Designing a minibinder for a Theileria SP-RING-type domain-containing protein

The target is an SP-RING-type domain-containing protein from Theileria.

Target sequence, possibly a single domain: MENNDVQNELFGMTQAWSRYNDYLYILTNQLLSLTYAHKYFGTEESCNVLKEIFNNLYTEIEALNKFENNNTNKSIKYIEKRDNFNFNKIHKIISEILNNTSKRSESPKSIGRRASTDSEELQIEELKSTFSDQCPISRSTIIQPVTQKYCDDNNTCEHIFERNNILQFLRNRNFIECPVIGCNKKVYKVYLHKDLELDYFKKNQKFHKYIENITSKPLFF

Starting binder: MVEEIIKLAKTSKGYLAFIKQYFEEELRELEEYYDDNPPLIRLAKEEPREILKEVKKLIEELQ

Computed backbone of the complex, before any changes:
């Protein structure tokens, strides 16, 4: 007699664990998107709220990491290796964004000497200038951004490519030398993920006009 | 999580507008791509619904 009930139970546990990872992934994307919006609307109050949200989510991720490390069930370990999405890298990214906006509000230099209107325009212009949406291979606007920056591997580049361009360079190979001139690192097919930062920025370009209307309407002074 | 996101929406009109637009789109994507069978996925949909309910009240109060 086959041991189908045991296999079905293990499959059910694997699916429940996959759904928990999906839930945490959904929340992480929400937090990351809210944090990128902080670059536009950041105040000390919003920074504190984002830190609170981040701490709550991080506690759940740490509990998951401890459970996965202590679990000897091979089915559960199979799930944790399925995604090339490193939560600790995302944690670092969020922390850097929140720290940078804090330091920006404390910067007393002449850059912020003009009225608050000039300060907002300068901040928006800095965000646009620090964020390239052109593929370094083709110089074309990136439609499907892919990057290795979310994996934990020292020998990978962090360039953002157009998906079709970098896949053409890879062809059937598992990895190539990075095609950017002067880069000594490699591009691995299995490490390419959607670049969440550029994807967020592209989603919100259509809202840019909407955001400007709200921030420029002086209902009060 | 819901309470904190609503706090965030109250910090500026820009955040309020962004959160409304973002969670309207997020809820549509979640409803399109996920079944309700797992309780955690149902929760992932209910949180945006609750956020949007409160955010719409806040927007009406500004008018």

Every structure and binding effect described here is a computational prediction, not a measurement.

Problem: Do the binder edits K13→I, F23→I and I41→Q reduce binding to the target?

Solution: Yes, they sharply reduce predicted binding. Binder F23 rests against target Q30, while K13 grazes target I214, L219 and F220, and I41 grazes target R19. None of the replacements keeps a steady contact, so the damage may be shared. The starting design remains the current lead.

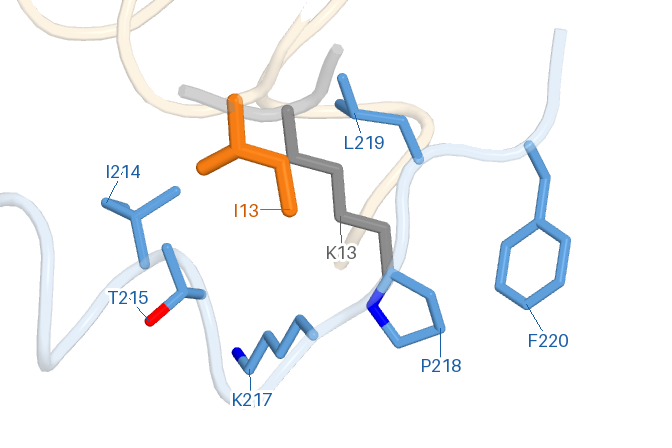
K13→I near target I214, L219 and F220, with the old side chain gray, the new one orange and target residues blue. These views use one predicted model apiece and draw its polar contacts as dashes; the discussion ignores those that don't recur across predictions.

Problem: We would like to know whether the candidate with L8→A and F23→I is a downgrade from the current lead.

Solution: Yes, a large predicted downgrade. Binder L8, in the first helix, nestles among target L34, S46, V49 and L50. Alanine is probably too small for this mostly hydrophobic patch, but F23 changes too, and the candidate cannot be placed reliably on the target.

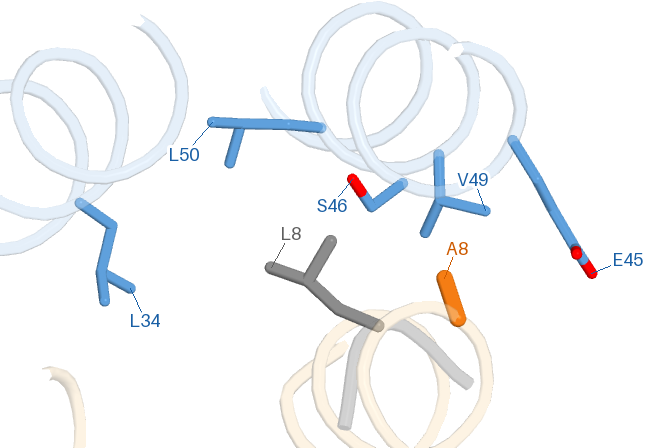
L8→A beside target L34, S46, V49 and L50.

Problem: Explain what L8→F and F18→Y do to binding.

Solution: They impair predicted binding. Binder F8 keeps target S46 and V49 but loses L34 and L50, suggesting that a rigid ring fits less well than leucine. In the second helix, binder Y18 trades target S33 and L34 for Y36, F41 and a backbone hydrogen bond with Y200. Either edit could be responsible.

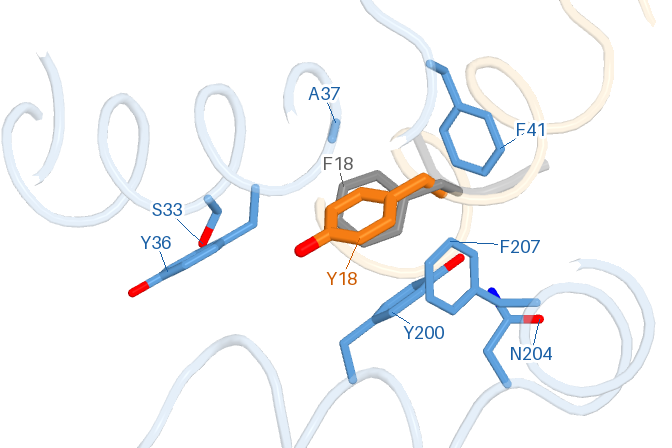
F18→Y near target Y36, A37, F41 and Y200, with the old binder laid onto the new pose.

Problem: Does the candidate with E4→V and I5→Y bind the target more tightly than the current lead?

Solution: No, modelled binding is far weaker. Valine removes a negative charge near target E52, and tyrosine adds a hydrogen bond to target Q30. However, the binder shifts, and its E26 loses its own hydrogen bond to that glutamine. Local gains may be paid for elsewhere.

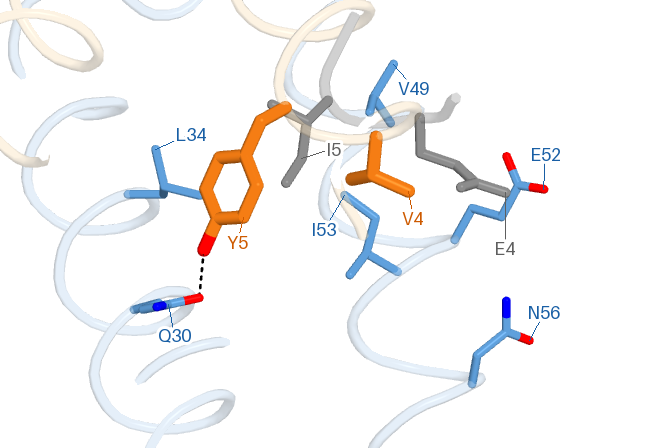
E4→V and I5→Y near target Q30, L34, E52 and I53.

Problem: Do L40→Y and L52→I reduce binding to the target?

Solution: No, predicted binding holds. In the third helix, binder Y40 keeps target Y20 but loses Y23, while binder position 52 has no lasting contact either way. The edits appear tolerated but are not carried forward.

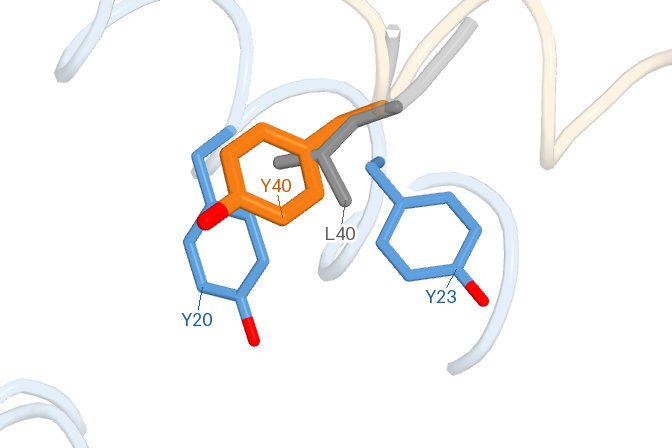
L40→Y beside target Y20 and Y23.

Problem: Should the candidate with E4→P, F23→V and L30→F be considered a downgrade?

Solution: Yes, a predicted downgrade. Binder P4 still touches target I53, although proline can strain a helix. Binder V23 loses target Q30, and F30 loses target I26. New salt bridges to target K194 and K203 apparently fail to compensate.

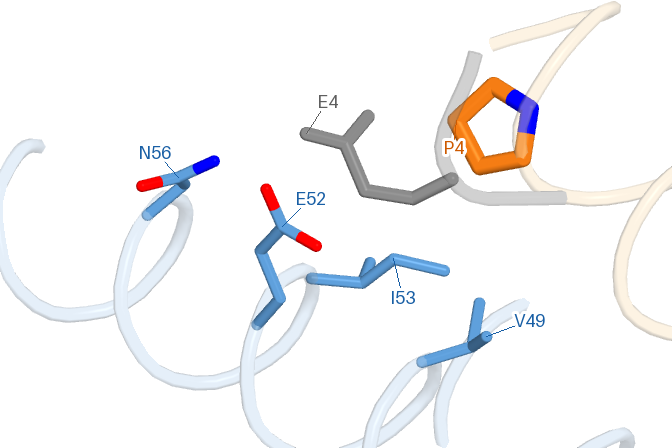
E4→P near target E52 and I53.

Problem: Explain what I5→T and Y15→F do to binding.

Solution: They enhance predicted binding, and this candidate becomes the current lead. Without the hydroxyl, binder F15 gives up hydrogen bonding to the backbone of target L34 and H38. It also loses target F41 but stays against A37, H38 and S46. Binder T5 lets go of target L34. These losses do not explain the gain; perhaps burying the hydroxyl costs more than its bonds repay.

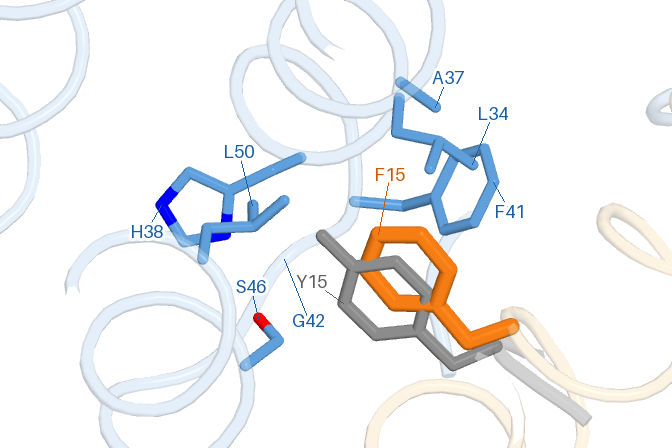
Y15→F among target L34, A37, H38, F41 and S46.

Problem: Does the candidate with L40→Y, L43→K and Q63→N bind more tightly than the current lead?

Solution: No, computed binding is essentially unchanged, and the lead stays. Binder Y40 adds target R19 to Y20 and Y23. Binder K43 lies against target Y23 as leucine does, plausibly through its hydrocarbon stem. The binder's terminal residue makes no steady contact in either form.

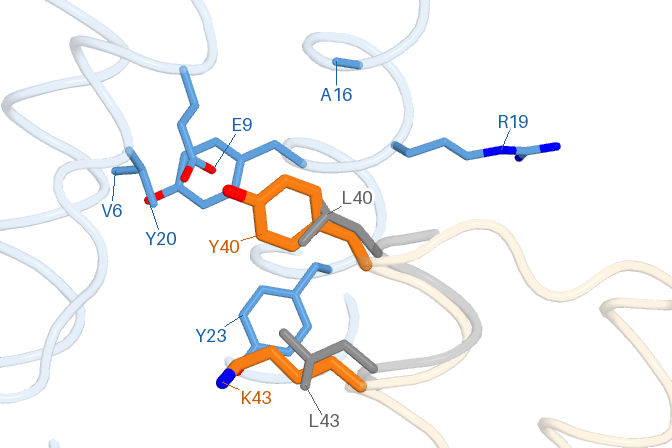
L40→Y and L43→K near target R19, Y20 and Y23.

Problem: Do K7→R, F15→L and D36→E reduce binding to the target?

Solution: No, they increase predicted binding, and all three enter the current lead. Binder R7 keeps target V49 and forms a salt bridge with E52 that the previous lead lacks. Binder L15 keeps target A37 and H38 and exchanges S46 for F41, so a ring seems unnecessary here. Binder loop position 36 stays out of steady contact. No single edit can be credited.

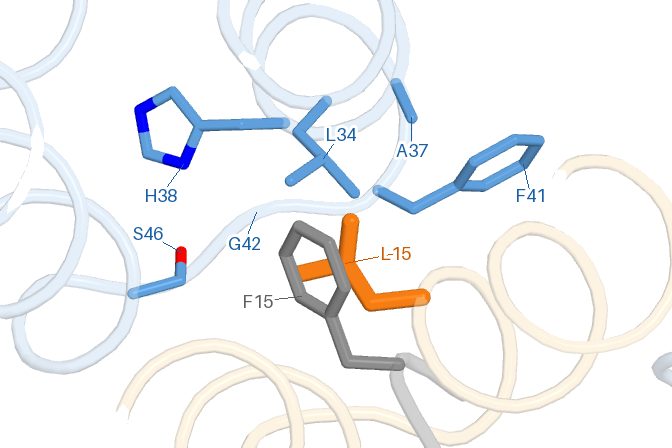
F15→L among target A37, H38, F41 and S46.

Problem: We would like to know whether E4→K with Q21→K is a downgrade from the current lead.

Solution: Yes, a severe predicted downgrade. Binder K4 might be expected to attract target E52, yet no salt bridge forms. Binder Q21 hydrogen-bonds to target Y200 and N204, whereas K21 only leans on target F207. An amide, able to both donate and accept hydrogen bonds, may suit this site better.

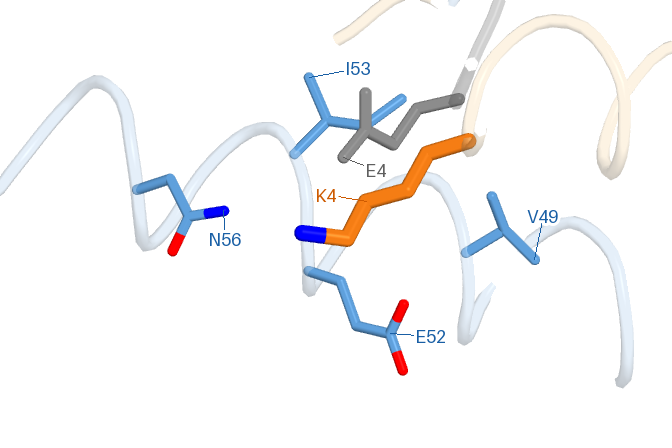
E4→K near target E52 and I53.

Problem: Explain what R7→L and L40→I do to binding.

Solution: They greatly impair modelled binding. Binder L7 keeps target V49 but cannot form the salt bridge with E52, and the pose moves. Binder I40 retains target R19, Y20 and Y23, making the lost charge pair the likelier, though unproven, cause.

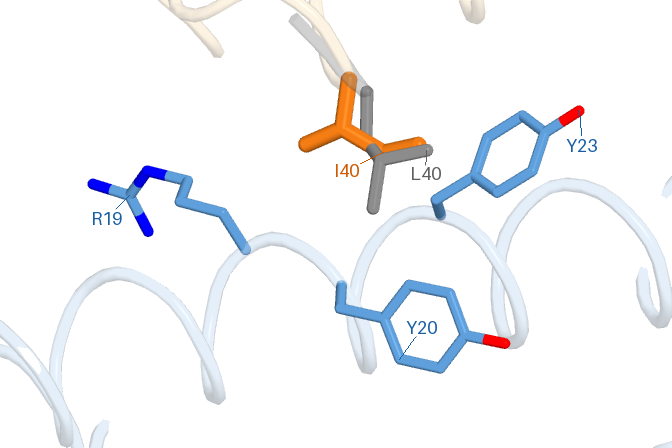
L40→I near target R19, Y20 and Y23, with the old binder laid onto the new pose.

Problem: Does the candidate with P38→D and Q63→N bind more tightly than the current lead?

Solution: No, predicted binding is much weaker. Binder loop residue 38 swaps packing against target R19 for a salt bridge with it, while N63 loses a glancing contact with target I214. Elsewhere, polar links to target N29 and K194 disappear. Proline's rigidity may matter more than the added charge pair.

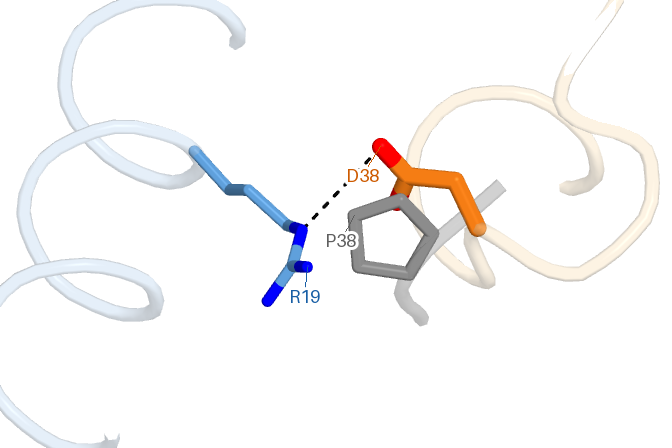
P38→D beside target R19.

Problem: Do E4→K, L40→Y and Q63→N reduce binding to the target?

Solution: Yes, they reduce computed binding. Binder K4 touches target E52 without a salt bridge, Y40 keeps leucine's partners, and N63 leaves target I214. Farther off, hydrogen bonds from binder Q21 to target N204 and from binder Y22 to target N29 are lost.

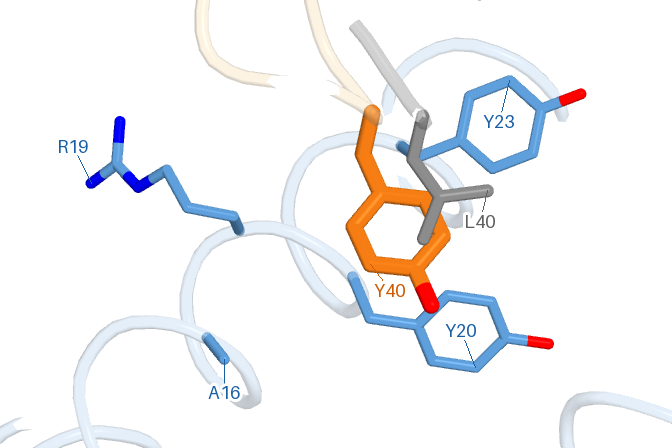
L40→Y near target R19, Y20 and Y23.

Problem: Should the candidate with only E4→K and L40→Y be considered a downgrade from the current lead?

Solution: Yes, a predicted downgrade even with binder Q63 intact. Binder Y22 again loses target N29, and binder Y34 loses target I26. Since earlier leads tolerate L40→Y, suspicion falls on the lysine.

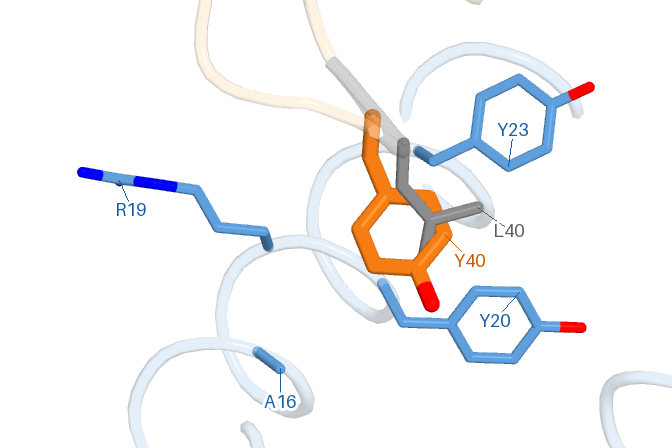
L40→Y beside target A16, R19, Y20 and Y23.

Problem: Explain what E4→K and Q63→N do to binding.

Solution: They strongly impair predicted binding. Binder K4 lies against target E52 and I53, N63 brushes target K217, and the hydrogen bonds to target N29 and N204 vanish. Every candidate containing E4→K fares worse, which implicates that edit, though its local contacts do not explain why.

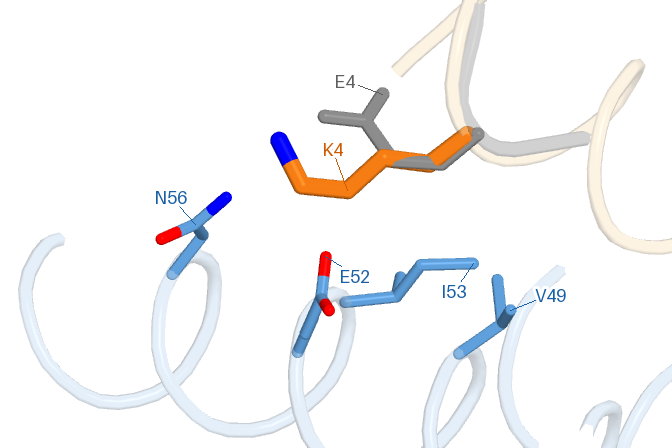
E4→K near target V49, E52, I53 and N56.

Problem: Does the candidate with L15→Y and L30→I bind more tightly than the current lead?

Solution: No, modelled binding is far weaker. Binder Y15 keeps target A37, H38 and F41, and I30 keeps target I26. Yet the binder repositions, and its R7 loses the salt bridge to target E52. Tyrosine's bulk and hydroxyl, or isoleucine's branching near the backbone, may disturb the fit.

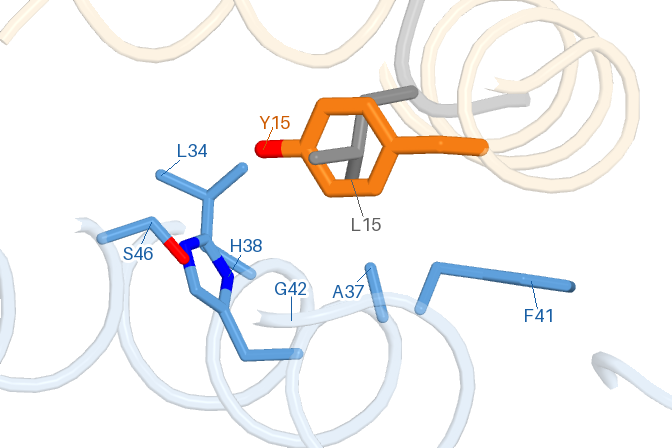
L15→Y among target A37, H38 and F41.

The best design carries I5→T, K7→R, Y15→L (by way of phenylalanine) and D36→E. It is predicted to bind far better than the start, with a confidently modelled interface.

Final binder: MVEETIRLAKTSKGLLAFIKQYFEEELRELEEYYDENPPLIRLAKEEPREILKEVKKLIEELQ

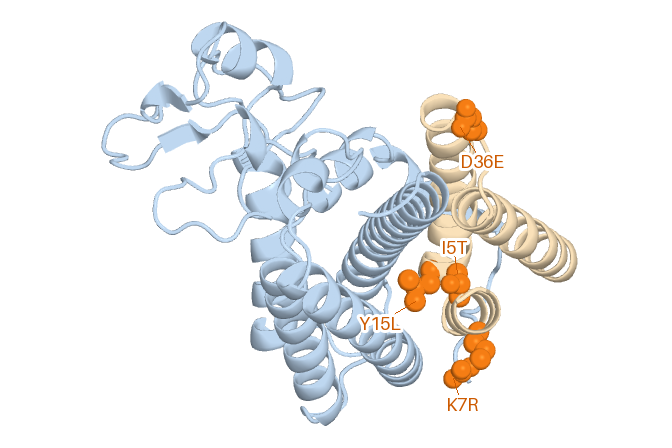
The final complex, with the target pale blue, the binder pale orange and side chains that differ from the start as orange spheres.

The predictions favor a hydrophobic center: leucine at binder position 8 against target L34, V49 and L50, phenylalanine at 18 against target L34, A37 and Y200, and leucine or phenylalanine rather than tyrosine at 15. Binder F23 and L30 extend the packing to target Q30 and I26, while position 40 accepts leucine or tyrosine beside target Y20.

Around that center, they favor arginine at binder position 7 for target E52, glutamine at 21 for target Y200 and N204, lysine at 13 along the target's tail, and proline at 38 beside target R19. Hydrogen bonds from binder Y22 and E26 to target N29 and Q30 also look worth preserving.

Because the edits come in groups, each preference is an inference. On that basis, the predictions advise against shrinking or enlarging binder L8, trimming F23, replacing E4 merely because it sits near a like charge, or gaining a salt bridge at the expense of existing packing.